Scientist: The target is dynein light chain roadblock-type 1, and the binder is a nanobody, numbered straight along its chain. Here are both sequences.
Target: MAEVEETLKRLQSQKGVQGIIVVNTEGIPIKSTMDNPTTTQYASLMHSFILKARSTVRDIDPQNDLTFLRIRSKKNEIMVAPDKDYFLIVIQNPTE
Starting nanobody: QVQLVESGGGLVQAGGSLRLSCAASESLSSINEMGWFRQAPGPEREFVATINLRNGSTYYRNSVKGRFTISRDNAKNTVYLQMNNMKPEDTAVYYCAAAVESDYYPGWFDYYWGQGTQVTVSS

Backbone model:
């Protein structure tokens, strides 16, 4: 967790970051900069989405694996990355 | 580290009531927010109710408003979920969660979860 905390500290200091959520492999939030309802909503939805994205990448090429997912919308960008034993969810401004 | 132990789950007939308890291993004054979440068969854990332990504000999922009430007892380090007029769709494993602000990084919350208690509503 110390390595995770240092990474989170660097990401939180980046311009345009609205929030950061750490979710375990079961989709349960373990750390967040956002309120509880928001954290739980993002964790649940993004966990389901990234699992499907990983299976899609592997179904297309079994020797491949998803490393990063980015969803850009009118109001924000959601980045989801697996990192060892968790998923990192970053919500940021859509620019830059 | 905060440990959470849920109790009070069980079988209830539709229209009946249950009261869930979540005992925390630490004083509620050291916890920012506690809440209840539930998971029916399926992949997703859904929000039910939360209470902000600093100011007492409560929030509810729309489908349980007016039927469920979250409350606390600071002397027992316990948060309750009173569930009235229960429906079969309330059937789930109910989880207690606590958010604690990090001493080291202001604005960050660490989340702690109980192991869950089964609630089954028969028709």
């Amino acid at each position: 967790m110390a390595e995770v905390e240092e990474t989170l500290k660097r990401l939180q200091s980046q311009k345009g970051v609205q929030g950061i959520i750490v979710v375990n492999t079961e989709g349960i939030p373990i750390k967040s900069t956002m309120d509880n309802p928001t954290t739980t909503q993002y964790a649940s939805l993004m966990h389901s989405f990234i699992l499907k994205a990983r299976s899609t990448v592997r179904d297309i090429d079994p020797q491949n694996d998803l490393t990063f997912l980015r969803i850009r919308s009118k109001k924000n960008e959601i980045m989801v990355a697996p990192d060892k034993d968790y998923f990192l969810i970053v919500i940021q401004n859509p620019t830059e | 580290q905060v440990q959470l132990v849920e109790s009070g789950g069980g079988l209830v007939q539709a229209g009946g009531s249950l009261r869930l308890s979540c005992a925390a291993s630490e004083s509620l004054s050291s916890i920012n927010e506690m809440g209840w979440f539930r998971q029916a068969p399926g992949p997703e854990r859904e929000f039910v109710a939360t209470i902000n332990l600093r100011n007492g504000s409560t929030y509810y999922r729309n489908s349980v408003k007016g039927r469920f009430t979250i409350s606390r007892d600071n002397a027992k380090n316990t948060v309750y979920l009173q569930m009235n007029n229960m429906k079969p769709e309330d059937t789930a494993v109910y989880y207690c969660a606590a958010a604690v602000e990090s001493d080291y990084y202001p604005g960050w919350f660490d989340y702690y979860w109980g192991q869950g208690t089964q609630v089954t509503v028969s028709s």
How does the starting design sit?

Colleague: Every pose here, and every gain, loss or tie we discuss, is a computed estimate, not a measurement. In the model, the third binding loop, CDR3, does most of the work. Its Trp108 lies over the target's Leu8, Gln12, Ile20, Lys31, Ser32 and Thr33, and Tyr105 rests on the target's Glu5 and Lys9. Asp110 forms a salt bridge with the target's Lys31. The backbones of Phe109 and Tyr111 hydrogen-bond to those of the target's Ser32 and Ile30, along the edge of a strand. Framework residues Phe37, Glu44, Arg45 and Trp113 reach the target's Thr40, Ser48, Ile28 and Pro29.

Scientist: Take Y111N first. Besides its backbone bond, Tyr111 packs against the target's Ile30, Asn36 and Thr39. Does the mutation bring about stronger predicted binding than the starting design?

Colleague: Yes, stronger binding is predicted, so this variant becomes the incumbent. Asn111 keeps the backbone bond to Ile30, touches Pro29 and Ile30, and adds a side-chain hydrogen bond to the backbone of Lys31. That polar bond may make up for the lost ring contacts.

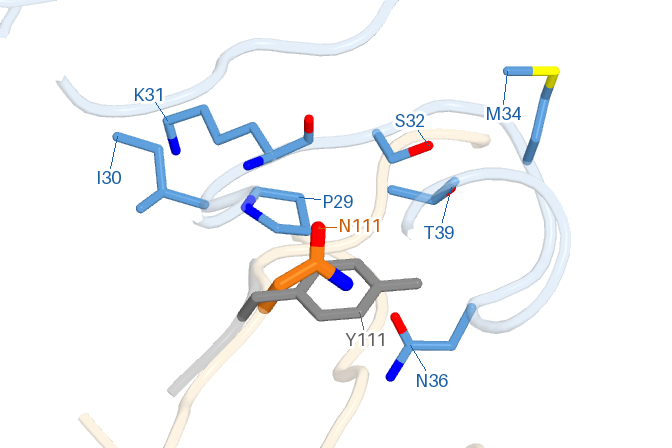
Y111N in close-up, with the old side chain gray, the new one orange and the target's residues blue, among them Pro29, Ile30, Lys31, Asn36 and Thr39. Throughout, dashed lines are the polar contacts of just the one model drawn; only those that persist from model to model count as bonds in the text.

Scientist: Next is F109H. Phe109's listed contact is the backbone pairing with the target's Ser32. Compared with the incumbent, is predicted binding improved?

Colleague: No, it declines sharply, and the incumbent stays. The model can't place the variant with any confidence, so there are no new contacts to read. Histidine is still a ring but a more polar one, which may suit this spot poorly.

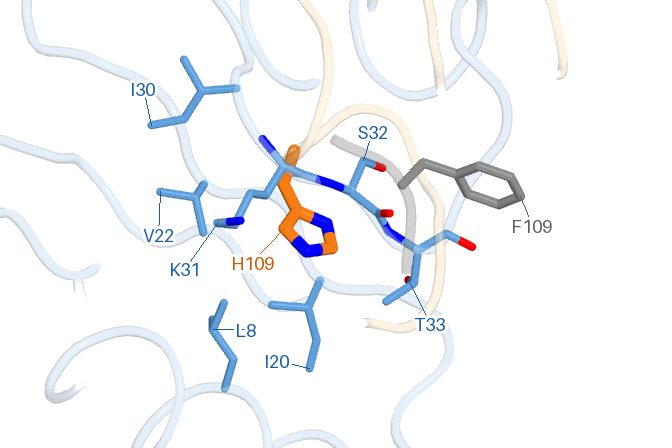
F109H in close-up, laid onto the earlier design's pose, with the target's Leu8, Ile20, Val22, Ile30, Lys31, Ser32 and Thr33.

Scientist: Now E33D, in the first loop, CDR1. Glu33 hydrogen-bonds through its side chain to the backbone of the target's Asn36. Is predicted binding enhanced?

Colleague: No, diminished, so the incumbent is unchanged. Asp33 holds no lasting contact with the target. The charge is the same but the side chain is shorter, so reach is the likely problem.

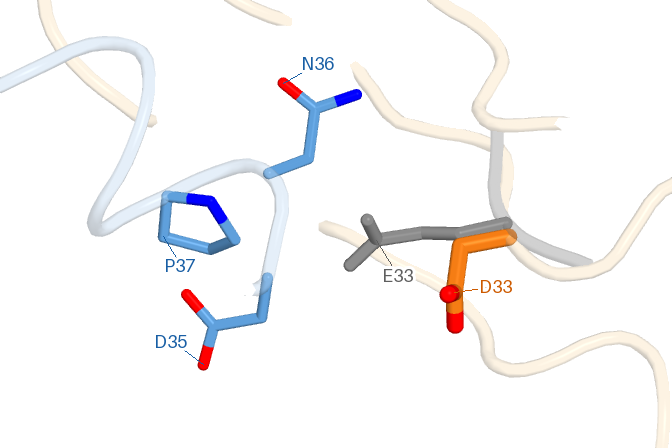
E33D in close-up, with the target's Asp35, Asn36 and Pro37.

Scientist: Back to position 111 with N111S. The incumbent's Asn111 touches Pro29 and Ile30 and hydrogen-bonds to the backbones of Ile30 and Lys31. Does serine give stronger predicted binding?

Colleague: No, binding is predicted to weaken greatly, and Asn111 stays. No trustworthy pose emerges. Serine is polar too, but smaller, and may fill too little of the space.

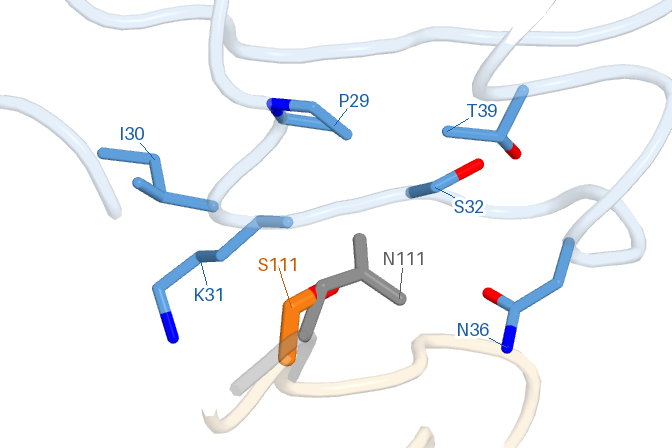
N111S in close-up, with the target's Pro29, Ile30, Lys31, Ser32, Asn36 and Thr39.

Scientist: What about T50Y, in the second loop, CDR2? Thr50 only grazes the target's Pro37. Does this variant improve predicted binding over the incumbent?

Colleague: No, it comes out on a par, and the incumbent is kept. Tyr50 does lie more fully against Pro37, but that extra contact earns nothing visible in the prediction.

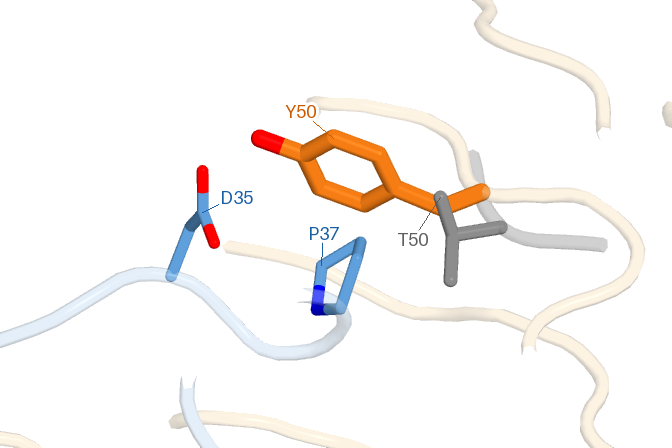
T50Y in close-up, with the target's Asp35 and Pro37.

Scientist: The next variant combines three CDR3 mutations: A99L, Y104N and W108L. Ala99 and Tyr104 have no steady contact with the target, while Trp108 covers Leu8, Gln12, Ile20, Lys31, Ser32 and Thr33 and hydrogen-bonds to Gln12. Is predicted binding enhanced?

Colleague: Yes, enhanced, and all three mutations carry forward in a new incumbent. Leu99 now meets the target's Asp35 and Asn36, and Leu108 covers Glu5 and Leu8. Asn104 still touches nothing steadily. Elsewhere, Tyr105 gains Glu6 and Asn111 gains a hydrogen bond to Asn36. Leu108 touches less than the tryptophan did, so the contacts don't explain the gain, and it can't be credited to any one of the three.

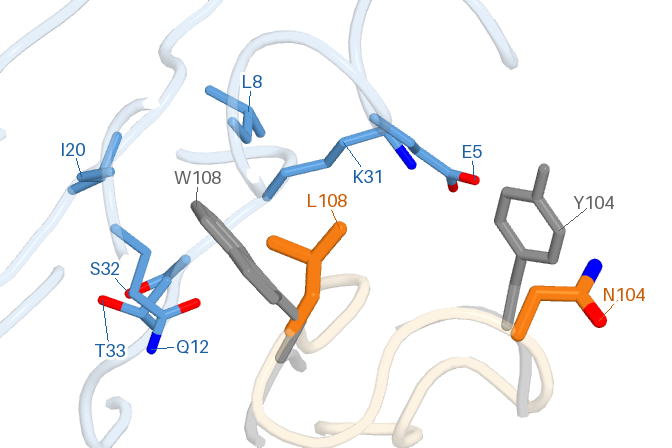
W108L and Y104N in close-up, with the target's Glu5, Leu8, Gln12, Ile20, Lys31, Ser32 and Thr33.

Scientist: Another triple: Y105H, G107L and D110N. Tyr105 packs against the target's Glu5, Glu6 and Lys9. Gly107 brushes Gln12, Ser32 and Thr33. Asp110 pairs with Lys31, though it also sits near the like-charged Glu5. Does this give stronger predicted binding?

Colleague: No, much weaker, so none of the three is kept. The model finds no dependable placement. The set removes a large aromatic ring and a negative charge facing Lys31, either of which could hurt, but the combination can't say which matters.

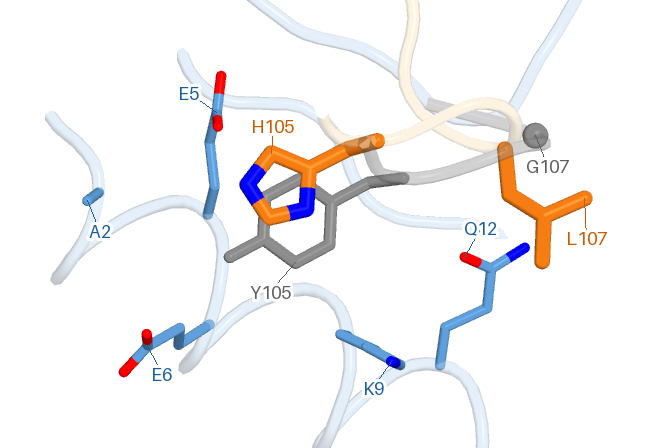
Y105H and G107L in close-up, laid onto the earlier design's pose, with the target's Ala2, Glu5, Glu6, Lys9 and Gln12.

Scientist: Position 109 again, with F109L. Phe109 still pairs backbone to backbone with the target's Ser32. Compared with the incumbent, does predicted binding improve?

Colleague: No, it declines, though less steeply than with histidine, and Phe109 remains. Leu109 keeps the backbone pairing. Around it contacts shuffle: Leu108 trades Glu5 for Lys31, and Asn111 loses its bond to the backbone of Lys31. Leucine is greasy but smaller and not aromatic, so this position may want both bulk and greasiness.

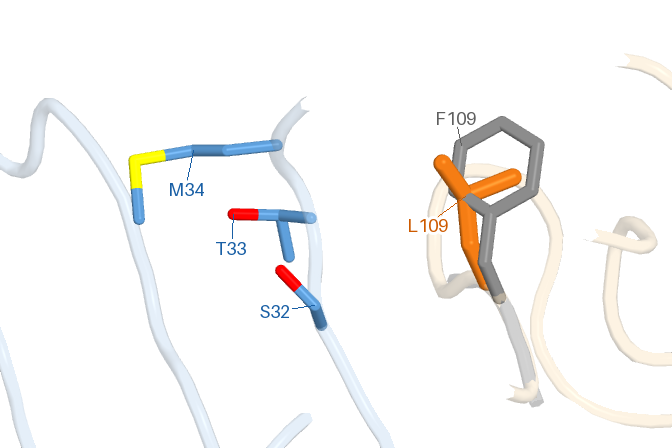
F109L in close-up, with the target's Ser32, Thr33 and Met34.

Scientist: Then L99D. Leu99 packs against the target's Asp35 and Asn36. Is predicted binding enhanced by aspartate there?

Colleague: No, essentially unaltered, and the incumbent keeps Leu99. Asp99 merely skims Asn36, and Asn111 swaps its hydrogen bond to Asn36 for packing on Lys31. Leucine's contacts at 99 seem to count for little.

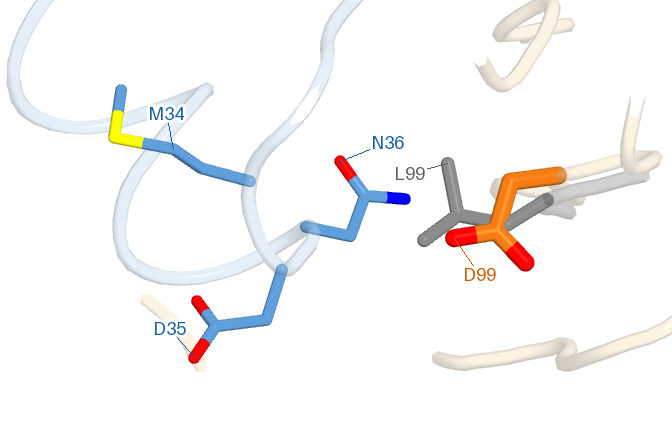
L99D in close-up, with the target's Met34, Asp35 and Asn36.

Scientist: T50K returns to CDR2, where Thr50 now packs on the target's Pro37. Does lysine bring stronger predicted binding?

Colleague: No, far weaker, so Thr50 stays. The pose can't be resolved with confidence. Since tyrosine is tolerated here, size alone is an unlikely culprit; lysine's positive charge is a better guess.

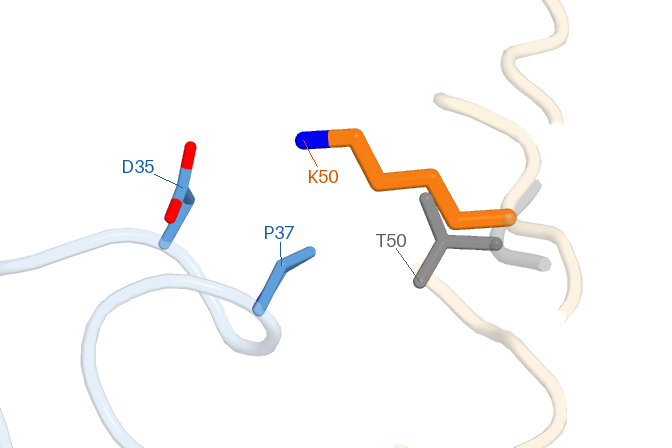
T50K in close-up, with the target's Asp35 and Pro37.

Scientist: Three together again: A97G, Y105H and N111R. Ala97 grazes the target's Asn36, Tyr105 packs on Glu5, Glu6 and Lys9, and Asn111 holds Pro29, Ile30, Lys31 and Asn36. Is predicted binding better than the incumbent's?

Colleague: No, it falls a long way, and all three are dropped. Again there is no reliable pose. Arginine would bring a positive charge close to the target's Lys31, a plausible handicap, but the mutations can't be separated.

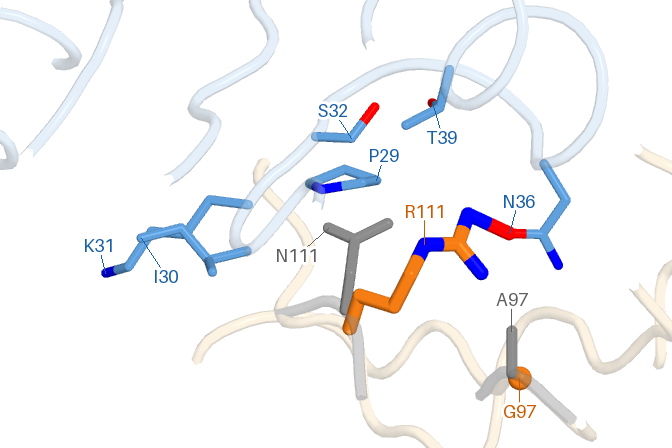
N111R and A97G in close-up, with the target's Pro29, Ile30, Lys31, Ser32, Asn36 and Thr39.

Scientist: And E33N, Y105H and G107N? Glu33 now skirts the target's Asp35, Asn36 and Pro37, Tyr105 has its contacts with Glu5, Glu6 and Lys9, and Gly107 brushes Gln12, Ser32 and Thr33. Is predicted binding enhanced?

Colleague: No, severely diminished, and the incumbent stands. No convincing pose appears. Y105H has now featured in three failing sets, which is suggestive, but it has never been tried alone.

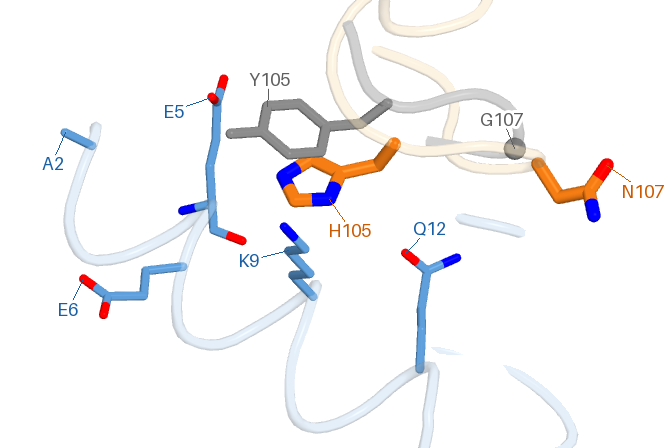
Y105H and G107N in close-up, with the target's Ala2, Glu5, Glu6, Lys9 and Gln12.

Scientist: E33L is a single mutation at that CDR1 site, where Glu33 lies loosely by Asp35, Asn36 and Pro37. Does it strengthen predicted binding?

Colleague: No, it weakens it heavily, so Glu33 is retained. The model offers no firm placement. Leucine has neither charge nor hydrogen-bonding ability in its side chain, a likely drawback beside Asn36.

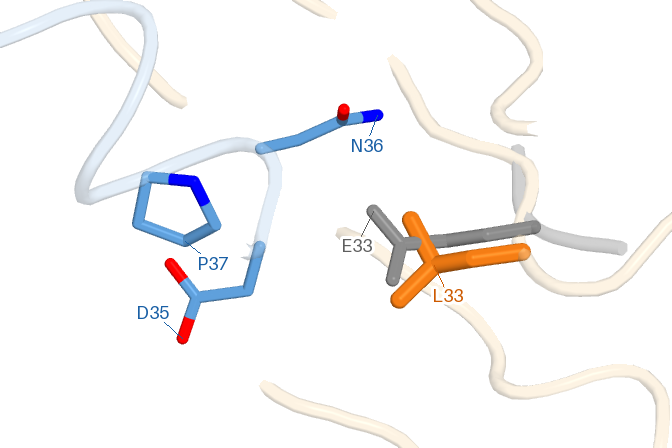
E33L in close-up, with the target's Asp35, Asn36 and Pro37.

Scientist: Now L108I. Leu108 packs on the target's Glu5 and Leu8. Does isoleucine improve predicted binding over the incumbent?

Colleague: No, the two are level, and Leu108 stays. Ile108 keeps Leu8 and lets go of Glu5. The side chains are equally greasy and alike in size, which fits a tie.

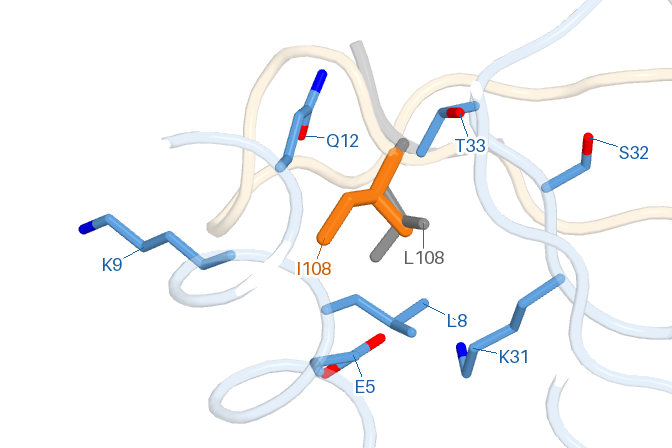
L108I in close-up, with the target's Glu5, Leu8, Lys9, Gln12, Lys31, Ser32 and Thr33.

Scientist: N111Y puts the starting residue back, now alongside Leu99, Asn104 and Leu108. Asn111 touches Pro29 and Ile30, and hydrogen-bonds to Asn36 and to the backbones of Ile30 and Lys31. Is predicted binding enhanced?

Colleague: Yes, greatly enhanced, and this is the new incumbent. Tyr111 packs on Pro29, Ile30 and Thr39, keeps the Ile30 backbone bond and hydrogen-bonds to Asn36. Glu33 also bonds to Asn36, Phe47 packs on it, and Tyr105 reaches Leu8. Some contacts with Pro37 and Ser44 are lost. Asparagine did better in the original loop, so the preference seems to depend on the neighbors; the contacts don't fully explain the reversal.

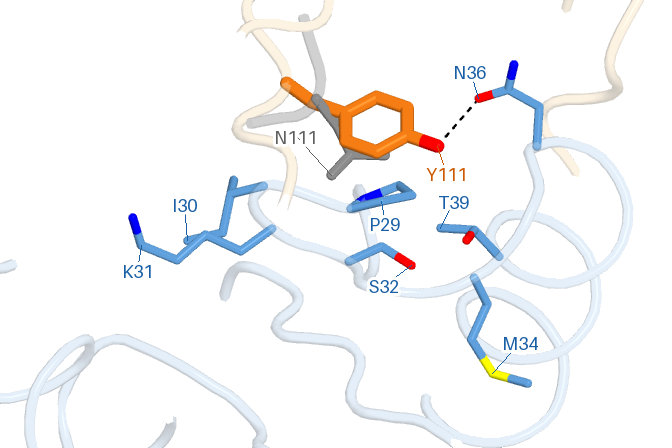
N111Y in close-up, with the target's Pro29, Ile30, Lys31, Ser32, Met34, Asn36 and Thr39.

Scientist: D110Q next. Asp110 has its salt bridge with the target's Lys31 and an unhelpful like charge near Glu5. Does glutamine bring stronger predicted binding?

Colleague: No; binding is predicted to match the incumbent, which keeps Asp110. Gln110 hydrogen-bonds to Lys31 and to the backbone of Ile30. Those bonds, and relief from Glu5, may offset the lost salt bridge.

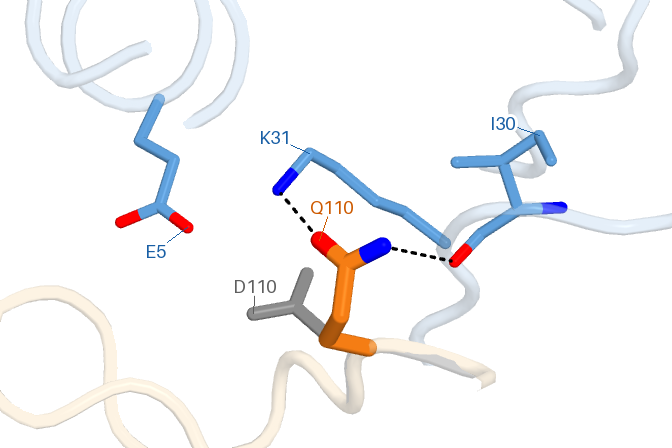
D110Q in close-up, with the target's Glu5, Ile30 and Lys31.

Scientist: So which design stands as the overall best?

Colleague: The N111Y variant, predicted to bind far better than the start. It differs from the start only by A99L, Y104N and W108L, since position 111 is tyrosine again.
Best design: QVQLVESGGGLVQAGGSLRLSCAASESLSSINEMGWFRQAPGPEREFVATINLRNGSTYYRNSVKGRFTISRDNAKNTVYLQMNNMKPEDTAVYYCAALVESDNYPGLFDYYWGQGTQVTVSS

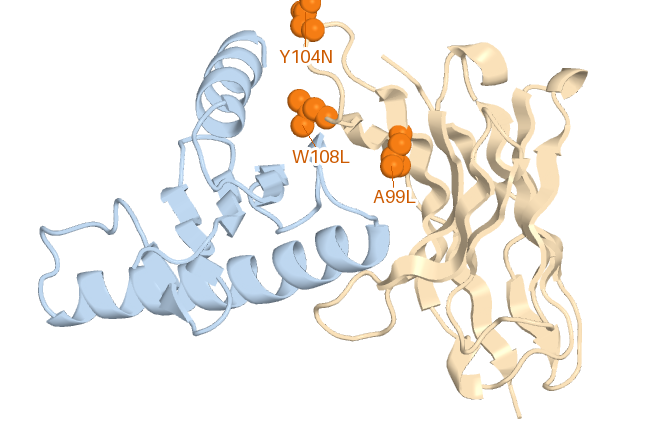
The whole final complex, target pale blue and binder pale orange, with the side chains that differ from the start as orange spheres.

Scientist: What does this target want from a binder, then?

Colleague: The predictions favor a CDR3 laid along the strand at Ile30 to Ser32, with a mostly greasy, aromatic face. Position 109 favors phenylalanine; leucine costs something and histidine far more. Position 108 accepts leucine or isoleucine near Leu8. Position 111 favors a tyrosine that packs on Pro29, Ile30 and Thr39 and bonds to Asn36, at least beside the present neighbors; serine fared badly in the earlier loop. Position 110 needs a partner for Lys31, and aspartate or glutamine serves equally.

Keep Tyr105, which meets Leu8, Lys9 and Gln12, though the case against histidine there rests on combined mutations. In CDR1, position 33 favors glutamate, long and acidic, beside Asn36; aspartate and leucine both lose ground. At 50, avoid lysine, while threonine and tyrosine do equally well. Position 99 is forgiving. The framework contacts, such as Trp113 on Ile28 and Pro29, were never varied, so their worth remains untested.